# Minibinder variants against Peptidase M15A C-terminal domain-containing protein

Target sequence: MKEKKLTNNFNKSEFDCKCGCEMPQDVLFQIQKLAGQLQTIRDFIRKPIKLTNAYRCPKHNKAVGGVSNSQHILGKAADIQVTDIPPSEIYKTIDNLTEHGHILQGGLGKYNTFTHYDIRKTKSRWDKTIE

Starting binder: QSPFAGLSEEQAAALFRELVERADSPNSPAFKAALALMQEFGRRPDDDAMTAFFRENPELSKRFRDKMFEYMNQ

In silico complex, binder last:
């Protein structure tokens, strides 16, 4: 009874704000949607996905230097890693899945140590590895 | 084909509320219909009405979510 499963392979606790606050119900609805997309990605790559970051409440978001309109505040974003797969390869895989309509096409960011995926309404792509 | 495909977001939110109010267990037809409706609209980029429902109805949303967690642990 302690596991709060969102999908076959993703539990709510993996998406909780690191500050330990309660997730609002509208945020949880978005997290449910996001978990569904991540489940599709996991089914494709057949490897576990680690979340390094997901929901950030407004207070925590400000404390870590996040922008005021961050998709993480809305429960729409996850920063992810997959063991033995570089972030750039995860980025390419997700980009292809969005282009083929398998998952929602929103924001996708390439970073040195993780990949950012979000379910915002419009396509957005960026690369923070070339700075 | 989805039985919900012709619904606007507002119609979907109203139906969702009705189904959640009737859902007395995670195995009831009303709960299963509510889950299917949420999953249908969770695949759409535009979900403002559903998001507003969850924001404006926290107690009803929690009741549904508790049943969903129970359902997922079966």
């Amino acid at each position: 009874m302690k596991e709060k499963k969102l999908t076959n392979n993703f539990n709510k606790s993996e998406f909780d704000c690191k500050c330990g606050c309660e997730m609002p119900q509208d945020v949880l609805f978005q997290i449910q949607k996001l978990a569904g997309q991540l489940q599709t990605i996991r089914d494709f790559i057949r490897k576990p996905i680690k979340l390094t970051n997901a929901y950030r409440c407004p207070k925590h978001n400000k404390a870590v230097g996040g922008v005021s309109n961050s998709q993480h505040i809305l429960g729409k974003a996850a920063d992810i890693q997959v063991t033995d797969i570089p972030p750039s390869e995860i980025y390419k895989t997700i980009d292809n899945l969005t282009e083929h309509g398998h998952i929602l096409q929103g924001g996708l960011g390439k970073y040195n140590t993780f990949t950012h995926y979000d379910i915002r309404k419009t396509k957005s792509r960026w690369d923070k590895t070339i700075e | 084909q989805s039985p919900f495909a012709g619904l606007s977001e507002e119609q979907a939110a109203a139906l969702f509320r009705e189904l959640v109010e009737r859902a007395d267990s995670p195995n009831s037809p009303a709960f299963k219909a509510a889950l299917a409706l949420m999953q249908e609209f969770g695949r759409r980029p535009d979900d403002d009405a559903m998001t507003a429902f969850f924001r404006e109805n926290p107690e009803l949303s929690k009741r549904f979510r508790d049943k969903m967690f129970e359902y997922m642990n079966q």

All structures and effects on binding here are computed from a model's assessment of the predicted interface, rather than measured.

## Helix 4 and the end of helix 2

Trial 1 makes M72L in the starting design, which likely disfavors complex formation. Met72, in binder helix 4, lies against target Lys5 and Thr7, whereas leucine only grazes Lys5. Binder Met68 also loses its contact with target Gln32. The shorter, branched leucine may lack the reach to lie along Lys5. The start remains the running best.

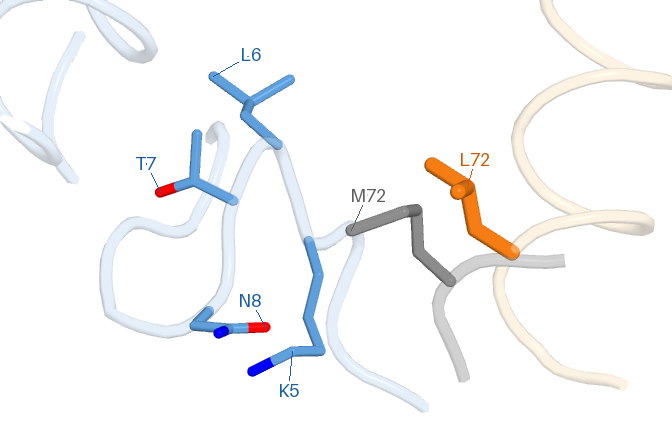
M72L beside target Lys5, Leu6, Thr7 and Asn8, with the old side chain in gray, the new one in orange and target residues in blue. These views use one predicted model apiece and draw its polar contacts as dashes; only those that persist from model to model count as bonds in the text.

Under R43L, in trial 2, the interface is predicted to become much weaker. Arg43, in binder helix 2, only brushes target Leu104, yet the leucine variant cannot be placed on the target with confidence. So light a contact does not explain the loss, and Arg43 stays.

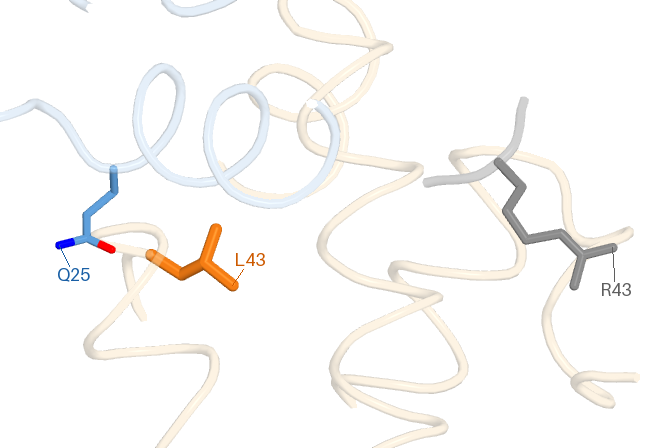
R43L overlaid on the running best's pose, with target Gln25 shown.

Trial 3, M72D, is a probable large impairment. Binder Met72's packing against target Lys5 and Thr7 gives way to an uncertain pose. Although its charge could complement a lysine, aspartate is short and costly to remove from water, so it is presumably a poor replacement for a nonpolar contact. Met72 is kept.

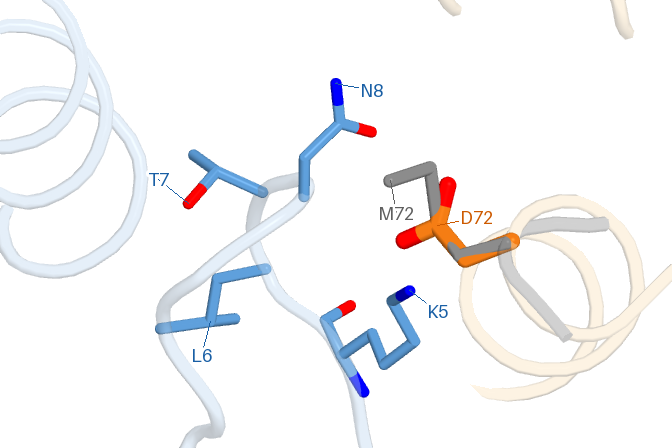
M72D overlaid on the running best's pose, near target Lys5, Leu6, Thr7 and Asn8.

S61I+F69K, in trial 4, likely disfavors complex formation strongly and is dropped. In binder helix 4, Ser61 sits against target Gln25, and Phe69 covers target Lys4, Lys5 and Leu6. The variant has no reliable pose. Isoleucine may crowd the first site, and lysine may be repelled at the second, but the two effects cannot be separated.

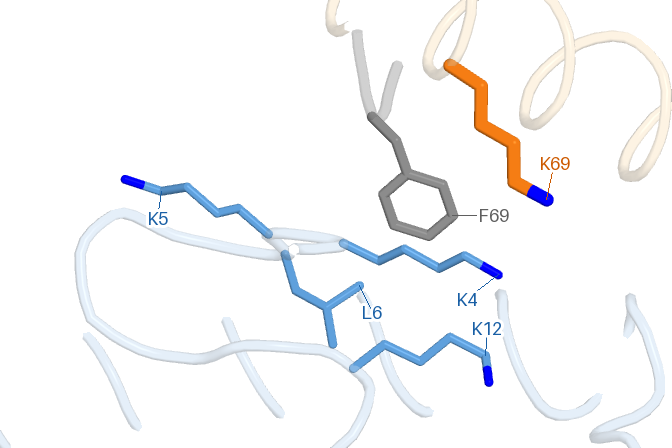
F69K overlaid on the running best's pose, near target Lys4, Lys5, Leu6 and Lys12.

## The Pro45 loop and the helical face

Under R43W+P45A, in trial 5, the interface is expected to become far weaker. Pro45, in the loop between binder helices 2 and 3, rests on target Leu104, which binder Arg43 just reaches. With both replaced, no convincing complex emerges. Losing the proline ring may loosen the loop, though the tryptophan could also be responsible. Neither is kept.

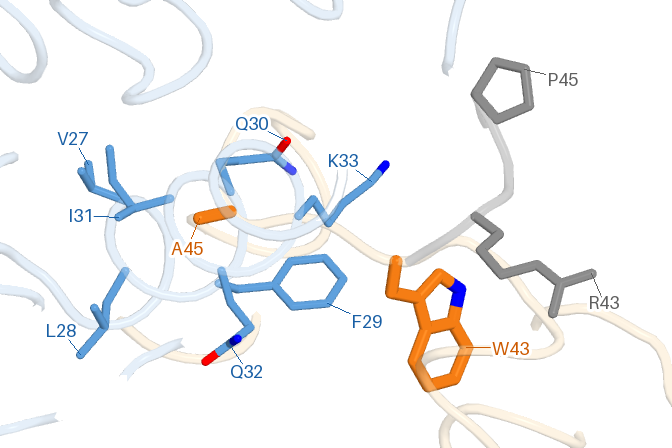
R43W+P45A overlaid on the running best's pose, with target residues Val27 through Lys33 shown.

Trial 6, P45W+F69D, is a probable severe impairment and is set aside. It alters two nonpolar contacts, binder Pro45 on target Leu104 and binder Phe69 on target Lys4 through Leu6, and leaves the binder's position uncertain. Tryptophan may be too large for the loop site, while aspartate offers little of the surface that a phenyl ring presents to the target's aliphatic chains.

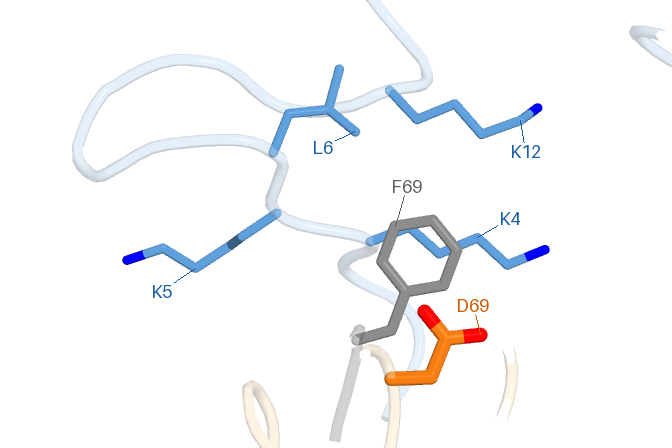
F69D overlaid on the running best's pose, near target Lys4, Lys5, Leu6 and Lys12.

P45E+F54W, in trial 7, likely disfavors complex formation. Binder Glu45 only skims target Lys33, Leu104, Gln105 and Lys121, giving up proline's close fit to Leu104. In binder helix 3, Trp54 keeps phenylalanine's contacts with target Gln25, Asp26 and Phe29, while elsewhere binder Met72 loses target Thr7. The contacts point toward the loop substitution as the cause, without proving it. The running best is unchanged.

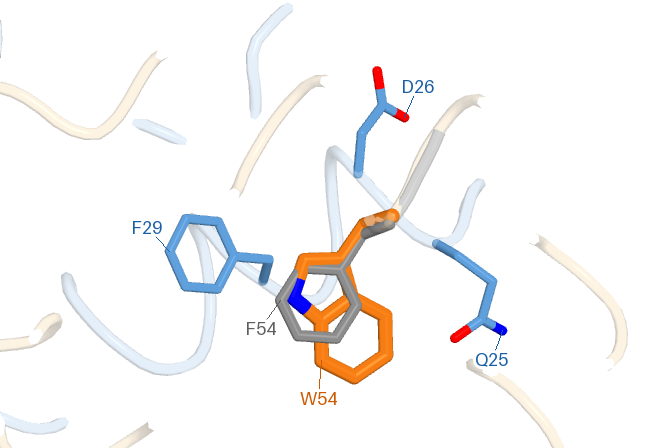
F54W beside target Gln25, Asp26 and Phe29.

Under R65K+N73M, in trial 8, the modelled interface becomes much weaker. In helix 4, binder Arg65 lies on target Leu28 and hydrogen bonds to Gln32, while binder Asn73 hydrogen bonds to the backbone of target Glu3. Lysine keeps the charge with a different geometry, and methionine has no side-chain hydrogen bond donor. The variant gives no trustworthy pose to show which matters, and both are discarded.

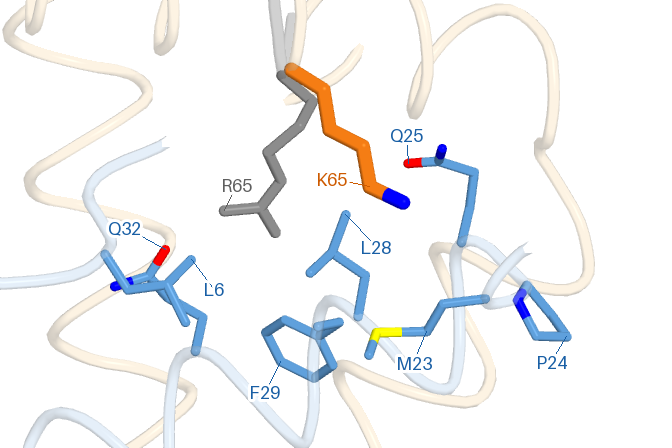
R65K overlaid on the running best's pose, near target residues including Gln25, Leu28, Phe29 and Gln32.

Trial 9, P45V, is a probable large impairment. Valine is nonpolar and close to proline in size, yet replacing the binder residue that rests on target Leu104 is enough to leave the complex unresolved. This suggests that proline's ring shape or its restraint on the backbone matters, consistent with the alanine, tryptophan and glutamate variants. Pro45 stays.

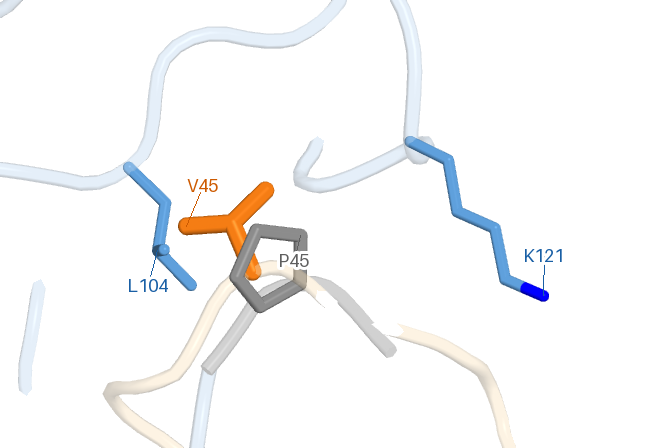
P45V overlaid on the running best's pose, near target Leu104 and Lys121.

S61T, in trial 10, likely disfavors complex formation by a wide margin. Binder Ser61 sits against target Gln25, and with one added methyl group the binder no longer docks convincingly. Threonine, like the isoleucine of trial 4, branches close to the backbone, which may suit neither the available space nor the helix. Serine is retained.

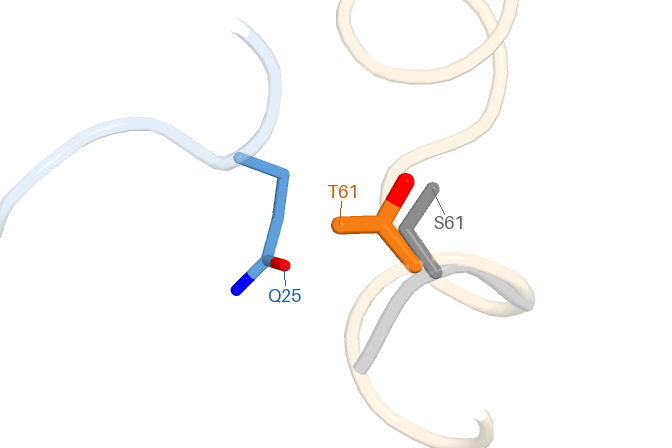
S61T overlaid on the running best's pose, next to target Gln25.

Under F41E+F54S, in trial 11, the interface is predicted to become far weaker. Binder Phe41, in helix 2, has only marginal contact with target Lys33, whereas binder Phe54 spans target Gln25, Asp26 and Phe29. Removing both rings leaves no dependable pose. Serine probably cannot cover that patch, and a charge at position 41 might disturb the binder's own fold. The pair is dropped.

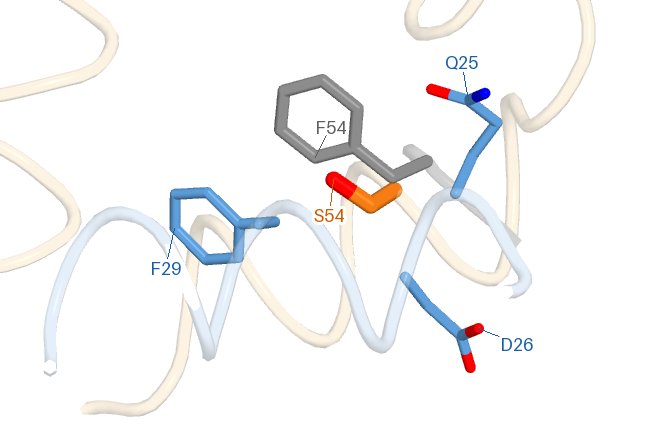
F54S overlaid on the running best's pose, near target Gln25, Asp26 and Phe29.

Trial 12, F54R+M68W, is a probable major impairment and is not carried forward. It replaces the binder's ring against target Gln25, Asp26 and Phe29 with a flexible, charged chain, and adds bulk where binder Met68 meets target Gln32. The resulting placement is too uncertain to tell whether lost aromatic packing or crowding is at fault.

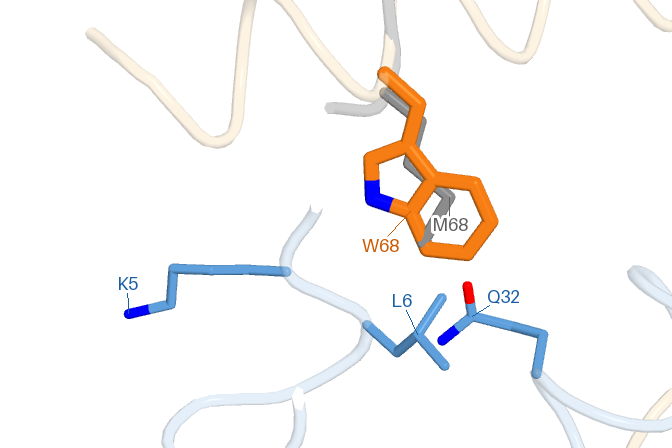
M68W overlaid on the running best's pose, near target Lys5, Leu6 and Gln32.

## The tip of helix 4

M72R+N73E, in trial 13, likely disfavors complex formation. Binder Arg72 only brushes target Lys5 and Leu6, where methionine lay against Lys5 and Thr7. Binder Glu73 rests on target Lys2 instead of hydrogen bonding to the Glu3 backbone. Binder Arg65 and Met68 both lose their contacts with target Gln32, suggesting that helix 4 sits less snugly. The start is still the running best.

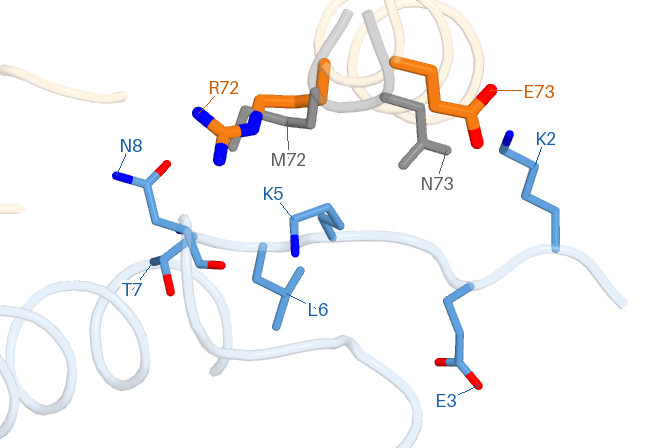
M72R+N73E beside target Lys2, Glu3 and Lys5 through Asn8.

## Along the target helix from Gln25 to Gln37

Under G42N, in trial 14, the interface is predicted to become stronger. Gly42, in binder helix 2, makes only glancing contact with target Lys33, Gln37 and Leu104. Asn42 forms a backbone hydrogen bond to Gln37, although binder Asp47 loses its packing against target Lys33. Since the new bond involves the backbone, the benefit may come from how the end of the helix sits once the flexible glycine is gone. This variant becomes the running best.

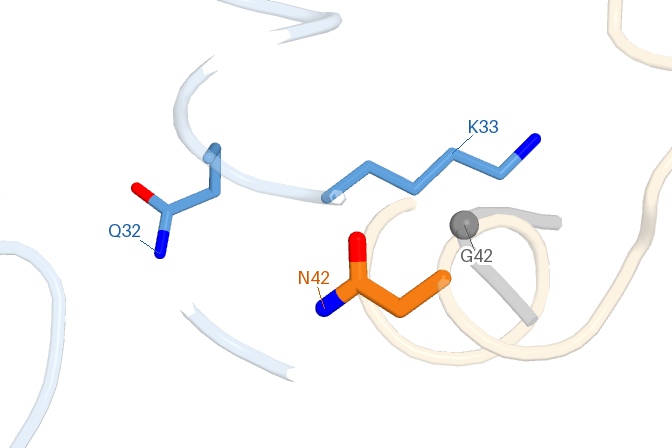
G42N beside target Gln32 and Lys33.

Trial 15, N42D+R65L, is a probable improvement over the G42N design. Binder Asp42 trades the bond to target Gln37 for a hydrogen bond to Gln32 and packing against Lys33, whose positive charge may suit it. Binder Leu65 gives up arginine's bond to Gln32, keeps target Leu28 and adds Gln25.

Elsewhere, binder Thr51 gains contact with target Phe29, and binder Phe69 with target Leu28. Binder Phe54, Met68 and Met72 lose their packing against target Gln25, Gln32 and Thr7, respectively. Aspartate may take over as the polar partner of Gln32 while leucine supplies nonpolar surface, but neither substitution is tested alone. Both enter the running best.

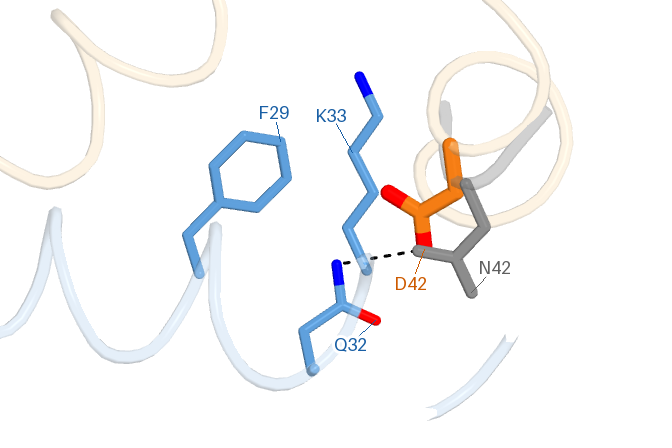
N42D beside target Phe29, Gln32 and Lys33.

T51A+N73E, in trial 16, likely disfavors complex formation. In binder helix 3, Ala51 still meets target Phe29 but lacks the hydroxyl that lets threonine hydrogen bond to Gln30. Binder Glu73 hardly reaches target Glu3, as its side chain cannot donate asparagine's hydrogen bond, and binder Pro45 loses its packing against target Leu104. Either missing bond could contribute, and neither substitution is kept.

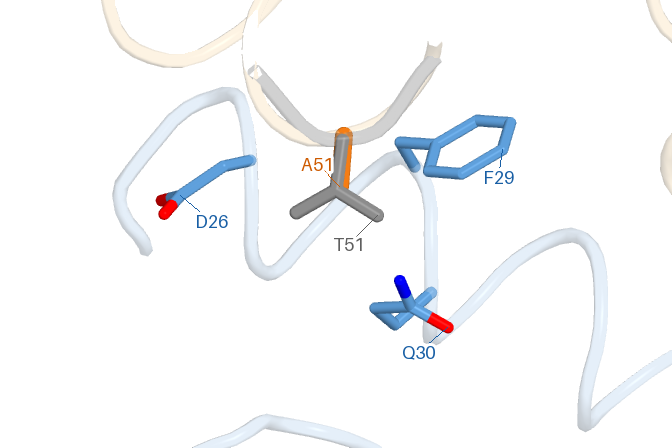
T51A beside target Asp26, Phe29 and Gln30.

## The whole interface

The overall best is the design from trial 15, which differs from the start by G42D+R65L. It is predicted to bind far better than the start, and its interface is modelled with confidence.

Final binder: QSPFAGLSEEQAAALFRELVERADSPNSPAFKAALALMQEFDRRPDDDAMTAFFRENPELSKRFLDKMFEYMNQ

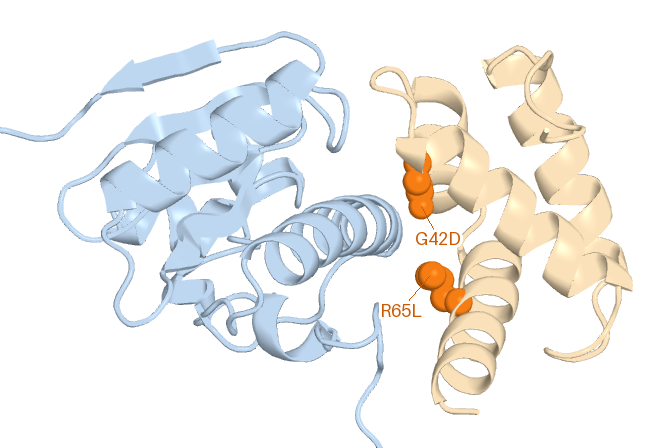
The final complex, with the target in pale blue, the binder in pale orange and the G42D+R65L side chains as orange spheres.

The predictions favor a nonpolar face against the target helix, with binder Met38, Met50, Thr51 and Phe54 around target Phe29, and binder Leu65 and Phe69 on target Leu28. Binder Phe69 and Met72 extend this face to target Lys5, and binder Pro45 covers target Leu104.

The favored design surrounds that face with polar partners. Binder Asp42 and Asp47 flank target Lys33, binder Asp46 and Asp48 pair with target Lys121, and binder Arg55 pairs with target Asp26, although the salt-bridging residues are never varied. Binder Asp42, Thr51 and Asn73 hydrogen bond to target Gln32, Gln30 and the Glu3 backbone, respectively.

On the binder, predictions for single substitutions favor asparagine over glycine at 42, and argue against leucine at 43, valine at 45, threonine at 61, and leucine or aspartate at 72. Paired substitutions favor Asp42 together with Leu65. With less certainty about each position, they also suggest avoiding a charge at 69, a small or charged residue at 54, and side chains that give up the hydrogen bonds at 51 and 73.